Target: polyketide cyclase from Actinomycetes, possibly a single domain of it: MGVSGHRVEASRVMSVDPDAAFARLMNARLTDVFTRRYAAMPAVTDVTDQPGDWGVVGQTRTIVLADGGRLRETLTEIERPHHFAYRLDEIEGPLRHFVRTIDGAWTIAPHDEGARIGWAWTFYPKTSPARLTTSVIGRMWMGYAERALTELEAILTRD

Starting minibinder: MTELERLIKMYEALMKALLEAEAEEELEANPEIETVTNTLTHNFTFDGEPYTITVTVTKRRKN

Modelled complex:
């Protein structure tokens, strides 16, 4: 079975310096950004197993979710100050029934005197007929991303 | 439980969670509305046979 991913993305223009935004996003506490559940997409309640400062390709950490789930995050690409990417796998909890892996990416692009902050996921489904589930999960992600970007904007624009 | 029945239950649960979240947002955005009804219909094929799942959620403002 060939596996193609289902991509979703969201972005927001924020009144932030692009270089500062990259550093702050890379070092953001996930529990401060992902505070609100949307449908079956849970908040992040803890991050464990991080072996130091986050920012080196190949680093891993464990994301703990409010529904009791867990994700293993691996940092896969860094292009300062424009982009970083990661993979989520070893999925525990309800999401494991629908999704095998997720590739995520953040982008930071100058926009006027601020930056456009972009976030994207690509879902790789676990089994056929996974297309229904990835499209429904994608709509959930859009609501989740709106909440997450609202929290991130507050963090990044705070004095 | 058959494989088809398990698949349907999983899809129904996922679709319901989405519709409930979207209904909650609509109620929050429109204080004058008392109820929201959202429906999602998906068609799929299992073992060469066509099926349709329809889920409807009605959410009412809490008193």
């Amino acid at each position: 079975m060939g596996v193609s991913g289902h991509r979703v993305e969201a972005s927001r223009v924020m009144s932030v310096d692009p270089d500062a935004a990259f550093a702050r996003l890379m070092n953001a506490r996930l529990t401060d950004v992902f505070t609100r559940r949307y449908a079956a997409m849970p908040a992040v309640t803890d991050v464990t197993d991080q072996p130091g400062d986050w920012g080196v390709v190949g680093q891993t950490r464990t994301i703990v979710l409010a529904d009791g789930g867990r994700l293993r995050e691996t940092l896969t690409e860094i292009e300062r100050p424009h982009h970083f990417a990661y993979r989520l796998d070893e999925i525990e909890g309800p999401l494991r029934h629908f999704v095998r892996t997720i590739d995520g990416a953040w982008t930071i692009a100058p926009h006027d005197e601020g930056a456009r902050i972009g976030w994207a996921w690509t879902f790789y489904p676990k089994t056929s007929p996974a297309r229904l589930t990835t499209s429904v999960i994608g709509r959930m992600w859009m609501g989740y991303a709106e909440r997450a970007l609202t929290e991130l904007e507050a963090i990044l624009t705070r004095d | 439980m058959t494989e088809l029945e398990r698949l349907i239950k999983m899809y129904e649960a996922l679709m319901k969670a989405l519709l409930e979240a979207e209904a909650e947002e609509e109620l929050e955005a429109n204080p004058e509305i008392e109820t929201v009804t959202n429906t999602l219909t998906h068609n799929f094929t299992f073992d060469g046979e066509p099926y349709t799942i329809t889920v409807t959620v009605t959410k009412r403002r809490k008193n």

All structures and binding effects described here are computed predictions, and none is a measurement.

## Y11R, L14V, M15E, E22L

The variant combining Y11R, L14V, M15E and E22L is examined for binding, and the predicted result is a large loss relative to the starting design. No reliable bound arrangement emerges, so only the old contacts can guide an explanation.

All these edits lie on the binder's helix. Originally, Y11 rests on target L132 and T133, while L14 nestles among target F98, T133, V136, I137 and M140. Binder M15 grazes target V136, and E22 forms a salt bridge with target R139. Shortening L14 and placing charges beside this largely hydrophobic patch probably hurts, though no edit is isolated.

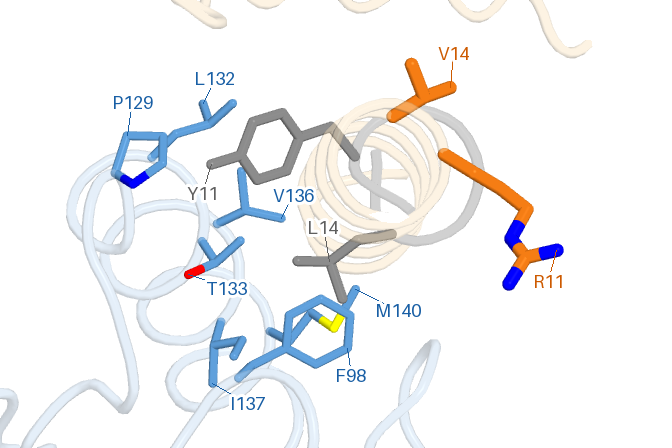
L14V and Y11R, overlaid on the earlier pose near target F98, T133, V136 and M140, with old side chains gray, new ones orange and target residues blue. Each close-up shows one of several predicted models, with close polar atoms joined by dashes; the text follows the consensus of the predictions, so the two can differ.

## E22Y

Variant E22Y gives a large loss in predicted affinity. The glutamate that pairs with target R139 becomes a bulky, neutral ring, and the binder can no longer be placed with confidence. A flexible, acidic side chain appears to suit this polar spot much better.

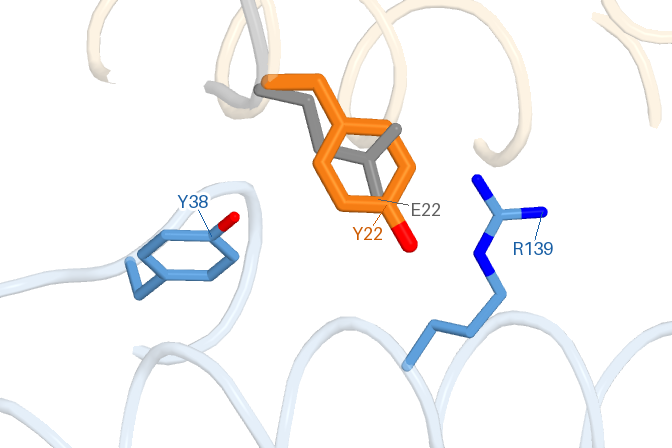
E22Y, overlaid on the earlier pose beside target Y38 and R139.

## E25F

If E25F is introduced into the binder, binding is predicted to weaken sharply. Binder E25, further along the helix, lies against target Y38 and hydrogen-bonds to it. Phenylalanine only brushes target Y38, E146 and R147, which suggests that a large hydrophobic group finds no pocket at this polar edge.

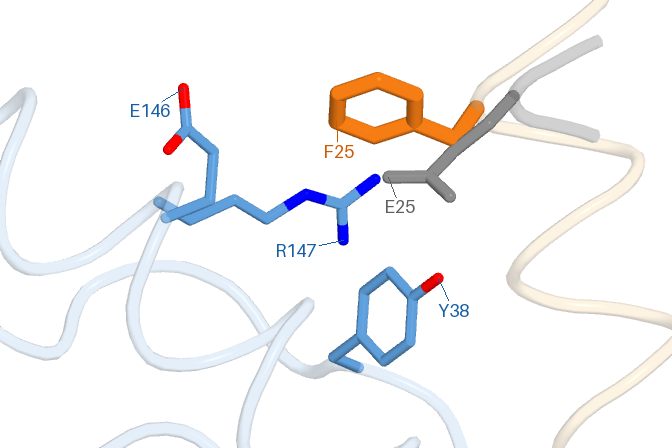
E25F beside target Y38, E146 and R147.

## Y11L

Following Y11L, the complex shows improved predicted binding, and the edit is carried forward. Tyrosine contacts target L132 and T133, whereas leucine keeps only T133. On the binder's strand, H42 gains a hydrogen bond to the backbone of target L132, although binder L7 leaves target P129 and binder L18 leaves target V136. The smaller side chain may let the strand settle against the target helix while keeping position 11 hydrophobic.

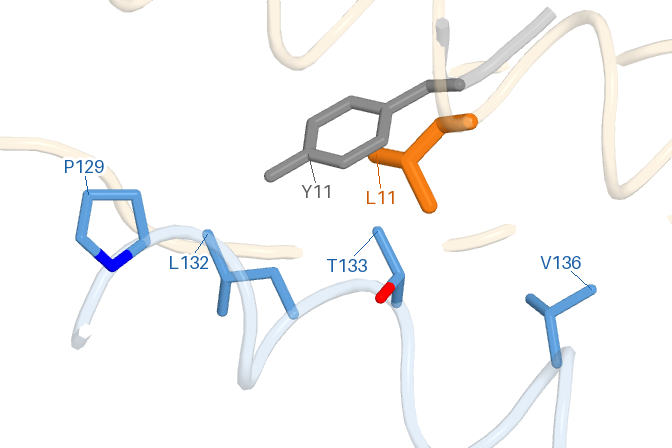
Y11L among target P129, L132, T133 and V136.

## M10V, M15Y, L18F, E25I

According to the prediction, M10V, M15Y, L18F and E25I together make the binder much worse at holding the target. In the running best, binder M10 meets target F98, M15 meets target V136, L18 meets target R139 and M140, and E25 hydrogen-bonds to target Y38. The variant has no dependable docked structure. New rings on neighbouring helical turns could crowd the interface, but the contacts cannot identify the cause.

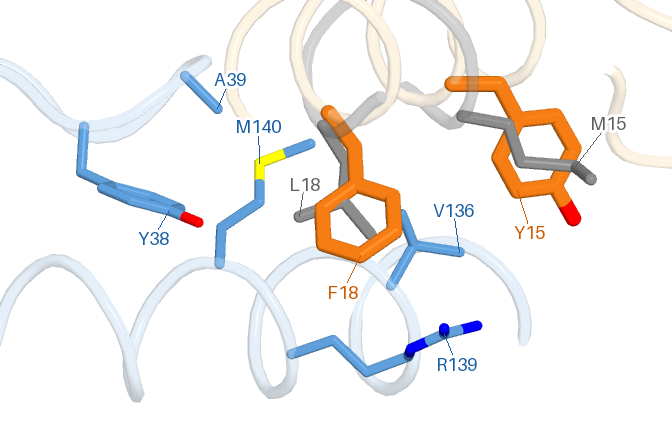
L18F and M15Y near target Y38, V136, R139 and M140.

## A17G, F46M

Adding A17G and F46M should leave binding about the same, so neither is kept. Removing the methyl group at binder position 17 leaves only a faint contact with target A39. On the strand, F46 lies against target P129, while methionine reaches target L132 instead. One hydrophobic contact may substitute for the other, or the edits may offset each other.

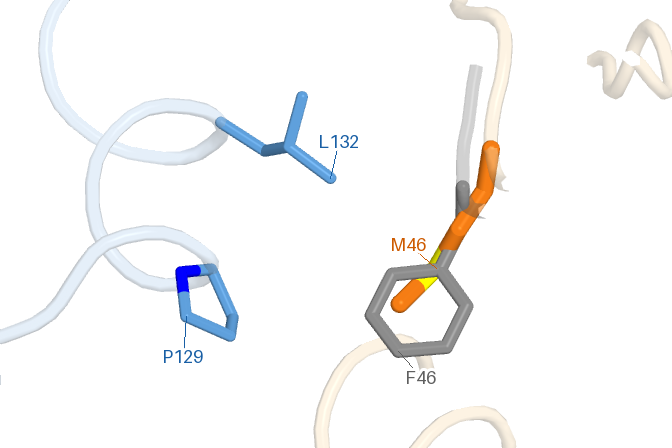
F46M beside target P129 and L132.

## L18A, E22F

For the variant with L18A and E22F, the computed result is a large loss of binding relative to the running best, with no trustworthy placement on the target. Alanine is probably too short to cover target R139 and M140 as binder L18 does. Phenylalanine cannot reproduce the charge pairing between binder E22 and target R139. Either edit, or both, could be responsible.

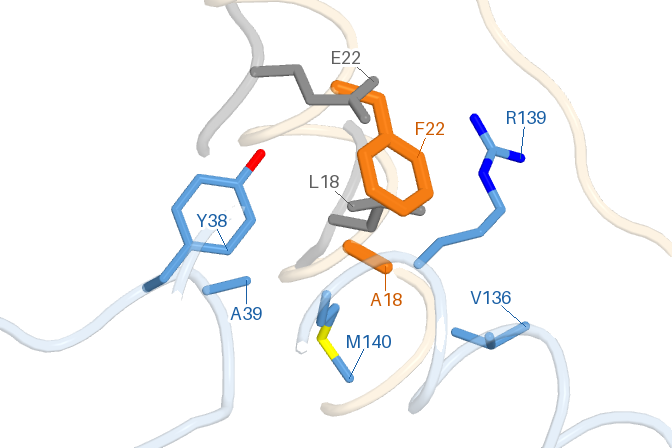
L18A and E22F near target Y38, V136, R139 and M140.

## L7M, A17G, L18I, E22H

The variant carrying L7M, A17G, L18I and E22H shows a steep drop in predicted affinity. Binder position 7 shifts from target L132 to A130, and G17 scarcely reaches target A39, although I18 preserves leucine's contacts with target R139 and M140. Histidine at 22 gives up the salt bridge and only skims target Y38.

Binder A21 also loses target A39, and binder E25 loses its hydrogen bond to target Y38. Together, these changes suggest that the helix loosens from the target loop.

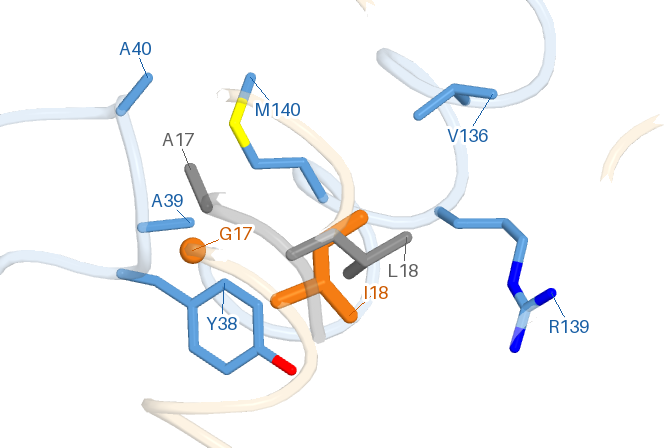
L18I and A17G near target Y38, A39, R139 and M140.

## M10K, L14M, M15L, H42F

If M10K, L14M, M15L and H42F are introduced, binding is expected to weaken. The binder's helix keeps much of its packing: K10 touches target H97 as well as F98, M14 retains leucine's partners, and L15 stays on target V136.

On the strand, F42 trades histidine's hydrogen bond for nonpolar contact with target L132, T133 and V136. Losing that bond, or bringing lysine's charge beside target F98, may cost more than the added packing returns.

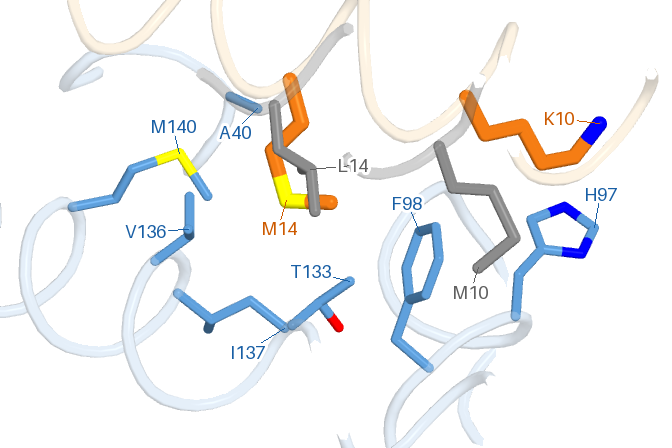
L14M and M10K near target H97, F98, T133, I137 and M140.

## E25A, F46W

Following E25A and F46W, the modelled complex binds better, and both edits join Y11L in the running best. Alanine gives up the hydrogen bond to target Y38 and makes little contact itself, while tryptophan keeps the strand on target P129 with a broader ring.

Elsewhere, binder E28 gains a salt bridge with target R36, E22 settles against target Y38, and L18 regains target V136, though A17 eases off target A39. A small residue at 25 may let its neighbours approach the loop, but its effect cannot be separated from that of W46.

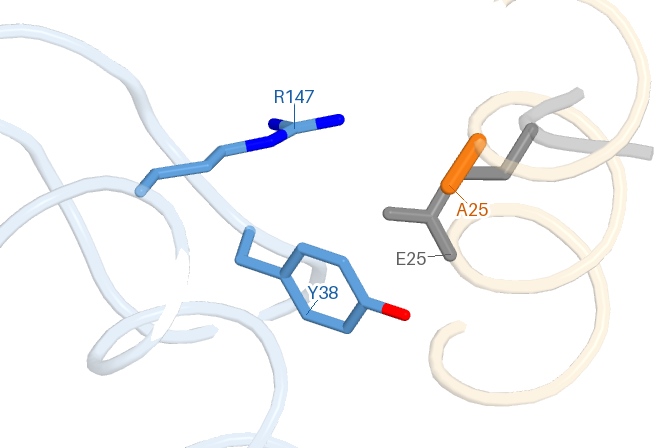
E25A beside target Y38 and R147.

## E5Q, A25E, A29E, H42F

The prediction is that E5Q, A25E, A29E and H42F make the binder worse at holding the target. Binder positions 5 and 29 have no lasting target contact before or after. Restored E25 recovers its hydrogen bond to target Y38, yet binder E22 loses that tyrosine and binder E28 loses target R36. F42 touches target L132 but cannot hydrogen-bond to its backbone. The recovered bond apparently does not make up for what is lost around it.

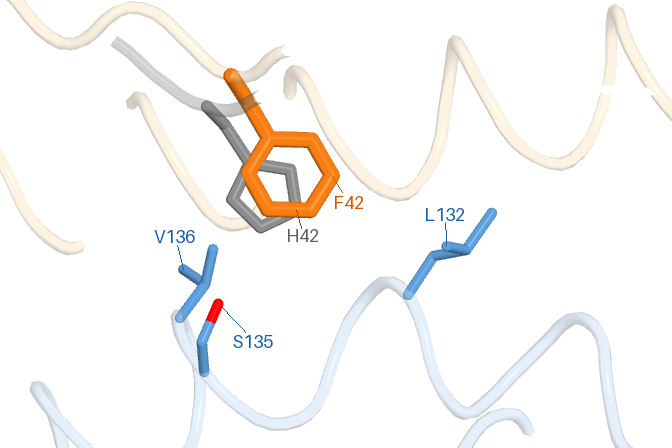
H42F beside target L132, S135 and V136.

## L7K, H42F

Adding L7K and H42F should make binding far weaker. Binder position 7 exchanges hydrophobic contact with target L132 for a hydrogen bond to target T127, and F42 again removes the bond to the target backbone. Further away, binder L14 loses target T133, E22 loses target Y38, and E28 loses target R36. Disturbing both helix and strand around target L132 may shift the whole binder.

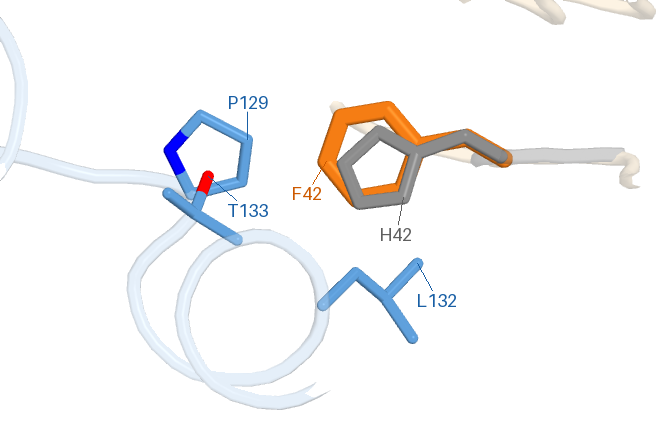
H42F near target P129, L132 and T133, with the old binder overlaid on the new pose.

## E22I, E28A

When the variant with E22I and E28A is assessed, predicted binding falls far below the running best, and its position on the target is uncertain. The edits remove the carboxylates that pair binder E22 with target R139 and binder E28 with target R36. Nonpolar replacements cannot complement these arginines, which plausibly explains the loss.

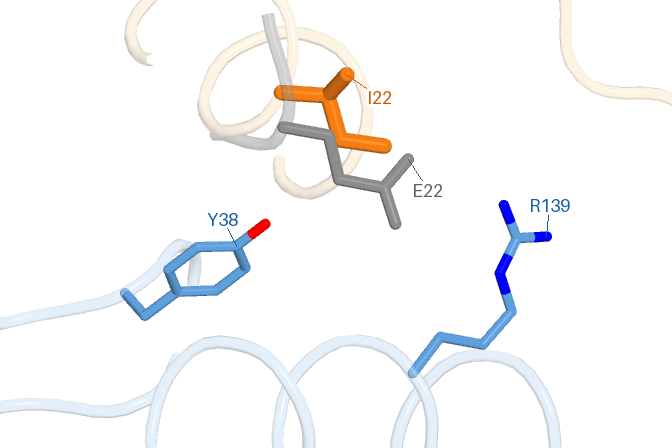
E22I beside target Y38 and R139.

## M10V, A17M, L18Y, T35V

The variant with M10V, A17M, L18Y and T35V brings a gain in predicted affinity and becomes the running best. Binder V10 keeps target F98. M17 reaches target A39 and A40, where alanine hardly made contact, and Y18 covers target R139 and M140 while releasing V136. Binder position 35 stays out of steady contact.

On the strand, L40 gains target R139 and H42 gains target V136. Binder L14 loses target I137, and E22 swaps its salt bridge for a hydrogen bond to target Y38, so that bridge is not indispensable. Fuller packing at 17 and 18 may drive the gain, but no edit is tested alone.

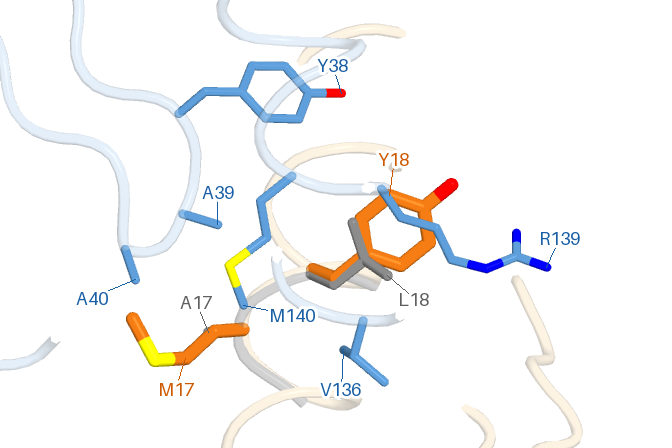
L18Y and A17M near target Y38, A39, A40, R139 and M140.

## V10I, M15F, A21R, A25L

If V10I, M15F, A21R and A25L are introduced, predicted binding weakens greatly, and no convincing complex is found. In the running best, binder V10 and M15 contact target F98 and V136 respectively, A21 sits against target Y38 and A39, and A25 grazes target Y38 and R147. Every edit adds bulk, so crowding is a reasonable guess, particularly where the alanines face the loop.

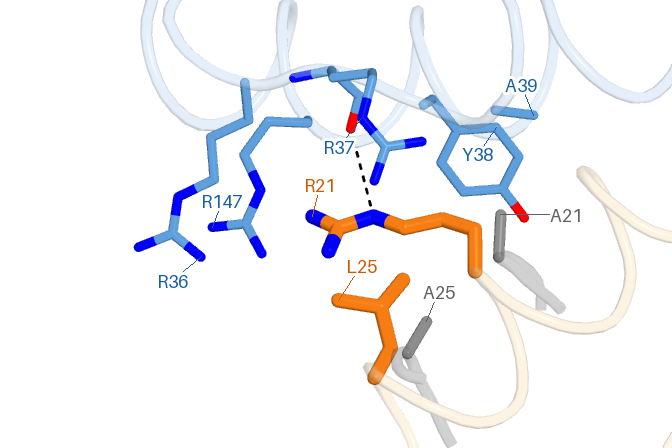
A21R and A25L near target R36, Y38, A39 and R147.

## L11R, E22R

Following L11R and E22R, the complex shows impaired binding in the prediction. Binder position 11 leaves target T133 to contact V136 and hydrogen-bond with target S135 and the L132 backbone. Binder H42 loses its own hold on target L132 and V136, suggesting that arginine displaces it. R22 keeps a hydrogen bond with target Y38, now through backbone, but puts positive charge near target R139, which may also hurt.

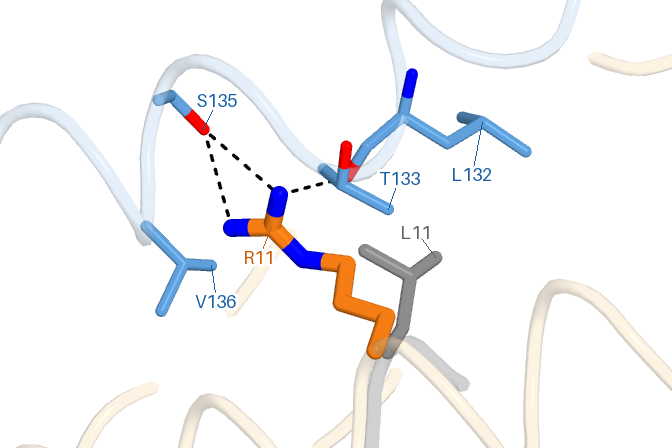
L11R beside target L132, T133, S135 and V136.

## Overall best

The best design carries M10V, Y11L, A17M, L18Y, E25A, T35V and F46W. Its predicted binding is far better than the start's, and its interface is modelled with confidence.

Final sequence: MTELERLIKVLEALMKMYLEAEAEAELEANPEIEVVTNTLTHNFTWDGEPYTITVTVTKRRKN

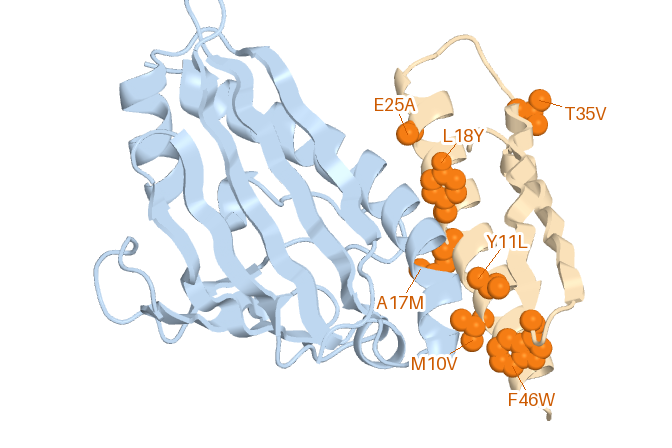
The whole final complex, with the target pale blue, the binder pale orange and side chains that differ from the start as orange spheres.

## What the target wants

The predictions favor a hydrophobic helix face, with binder L7, V10, L11, L14 and M15 covering target F98, L132, T133, V136 and M140. Leucine over tyrosine at 11 is the only gain traced to a single edit. Toward the target loop, they favor methionine at 17 against target A39 and A40, and small residues at 21 and 25 beside target Y38. Tyrosine at 18 suits target R139 and M140.

The preferred polar contacts come from binder E22, near target Y38 and R139, and binder E28, opposite target R36. On the strand, the predictions favor H42 bonding to the backbone of target L132, with aromatic F44 and W46 over the target's P129 and L132 patch.

They disfavor replacing E22 or putting phenylalanine at 42, since every variant doing so fares worse. Bulk at 21 or 25 and charges on the hydrophobic face also look best avoided, although most of that evidence comes from combined edits.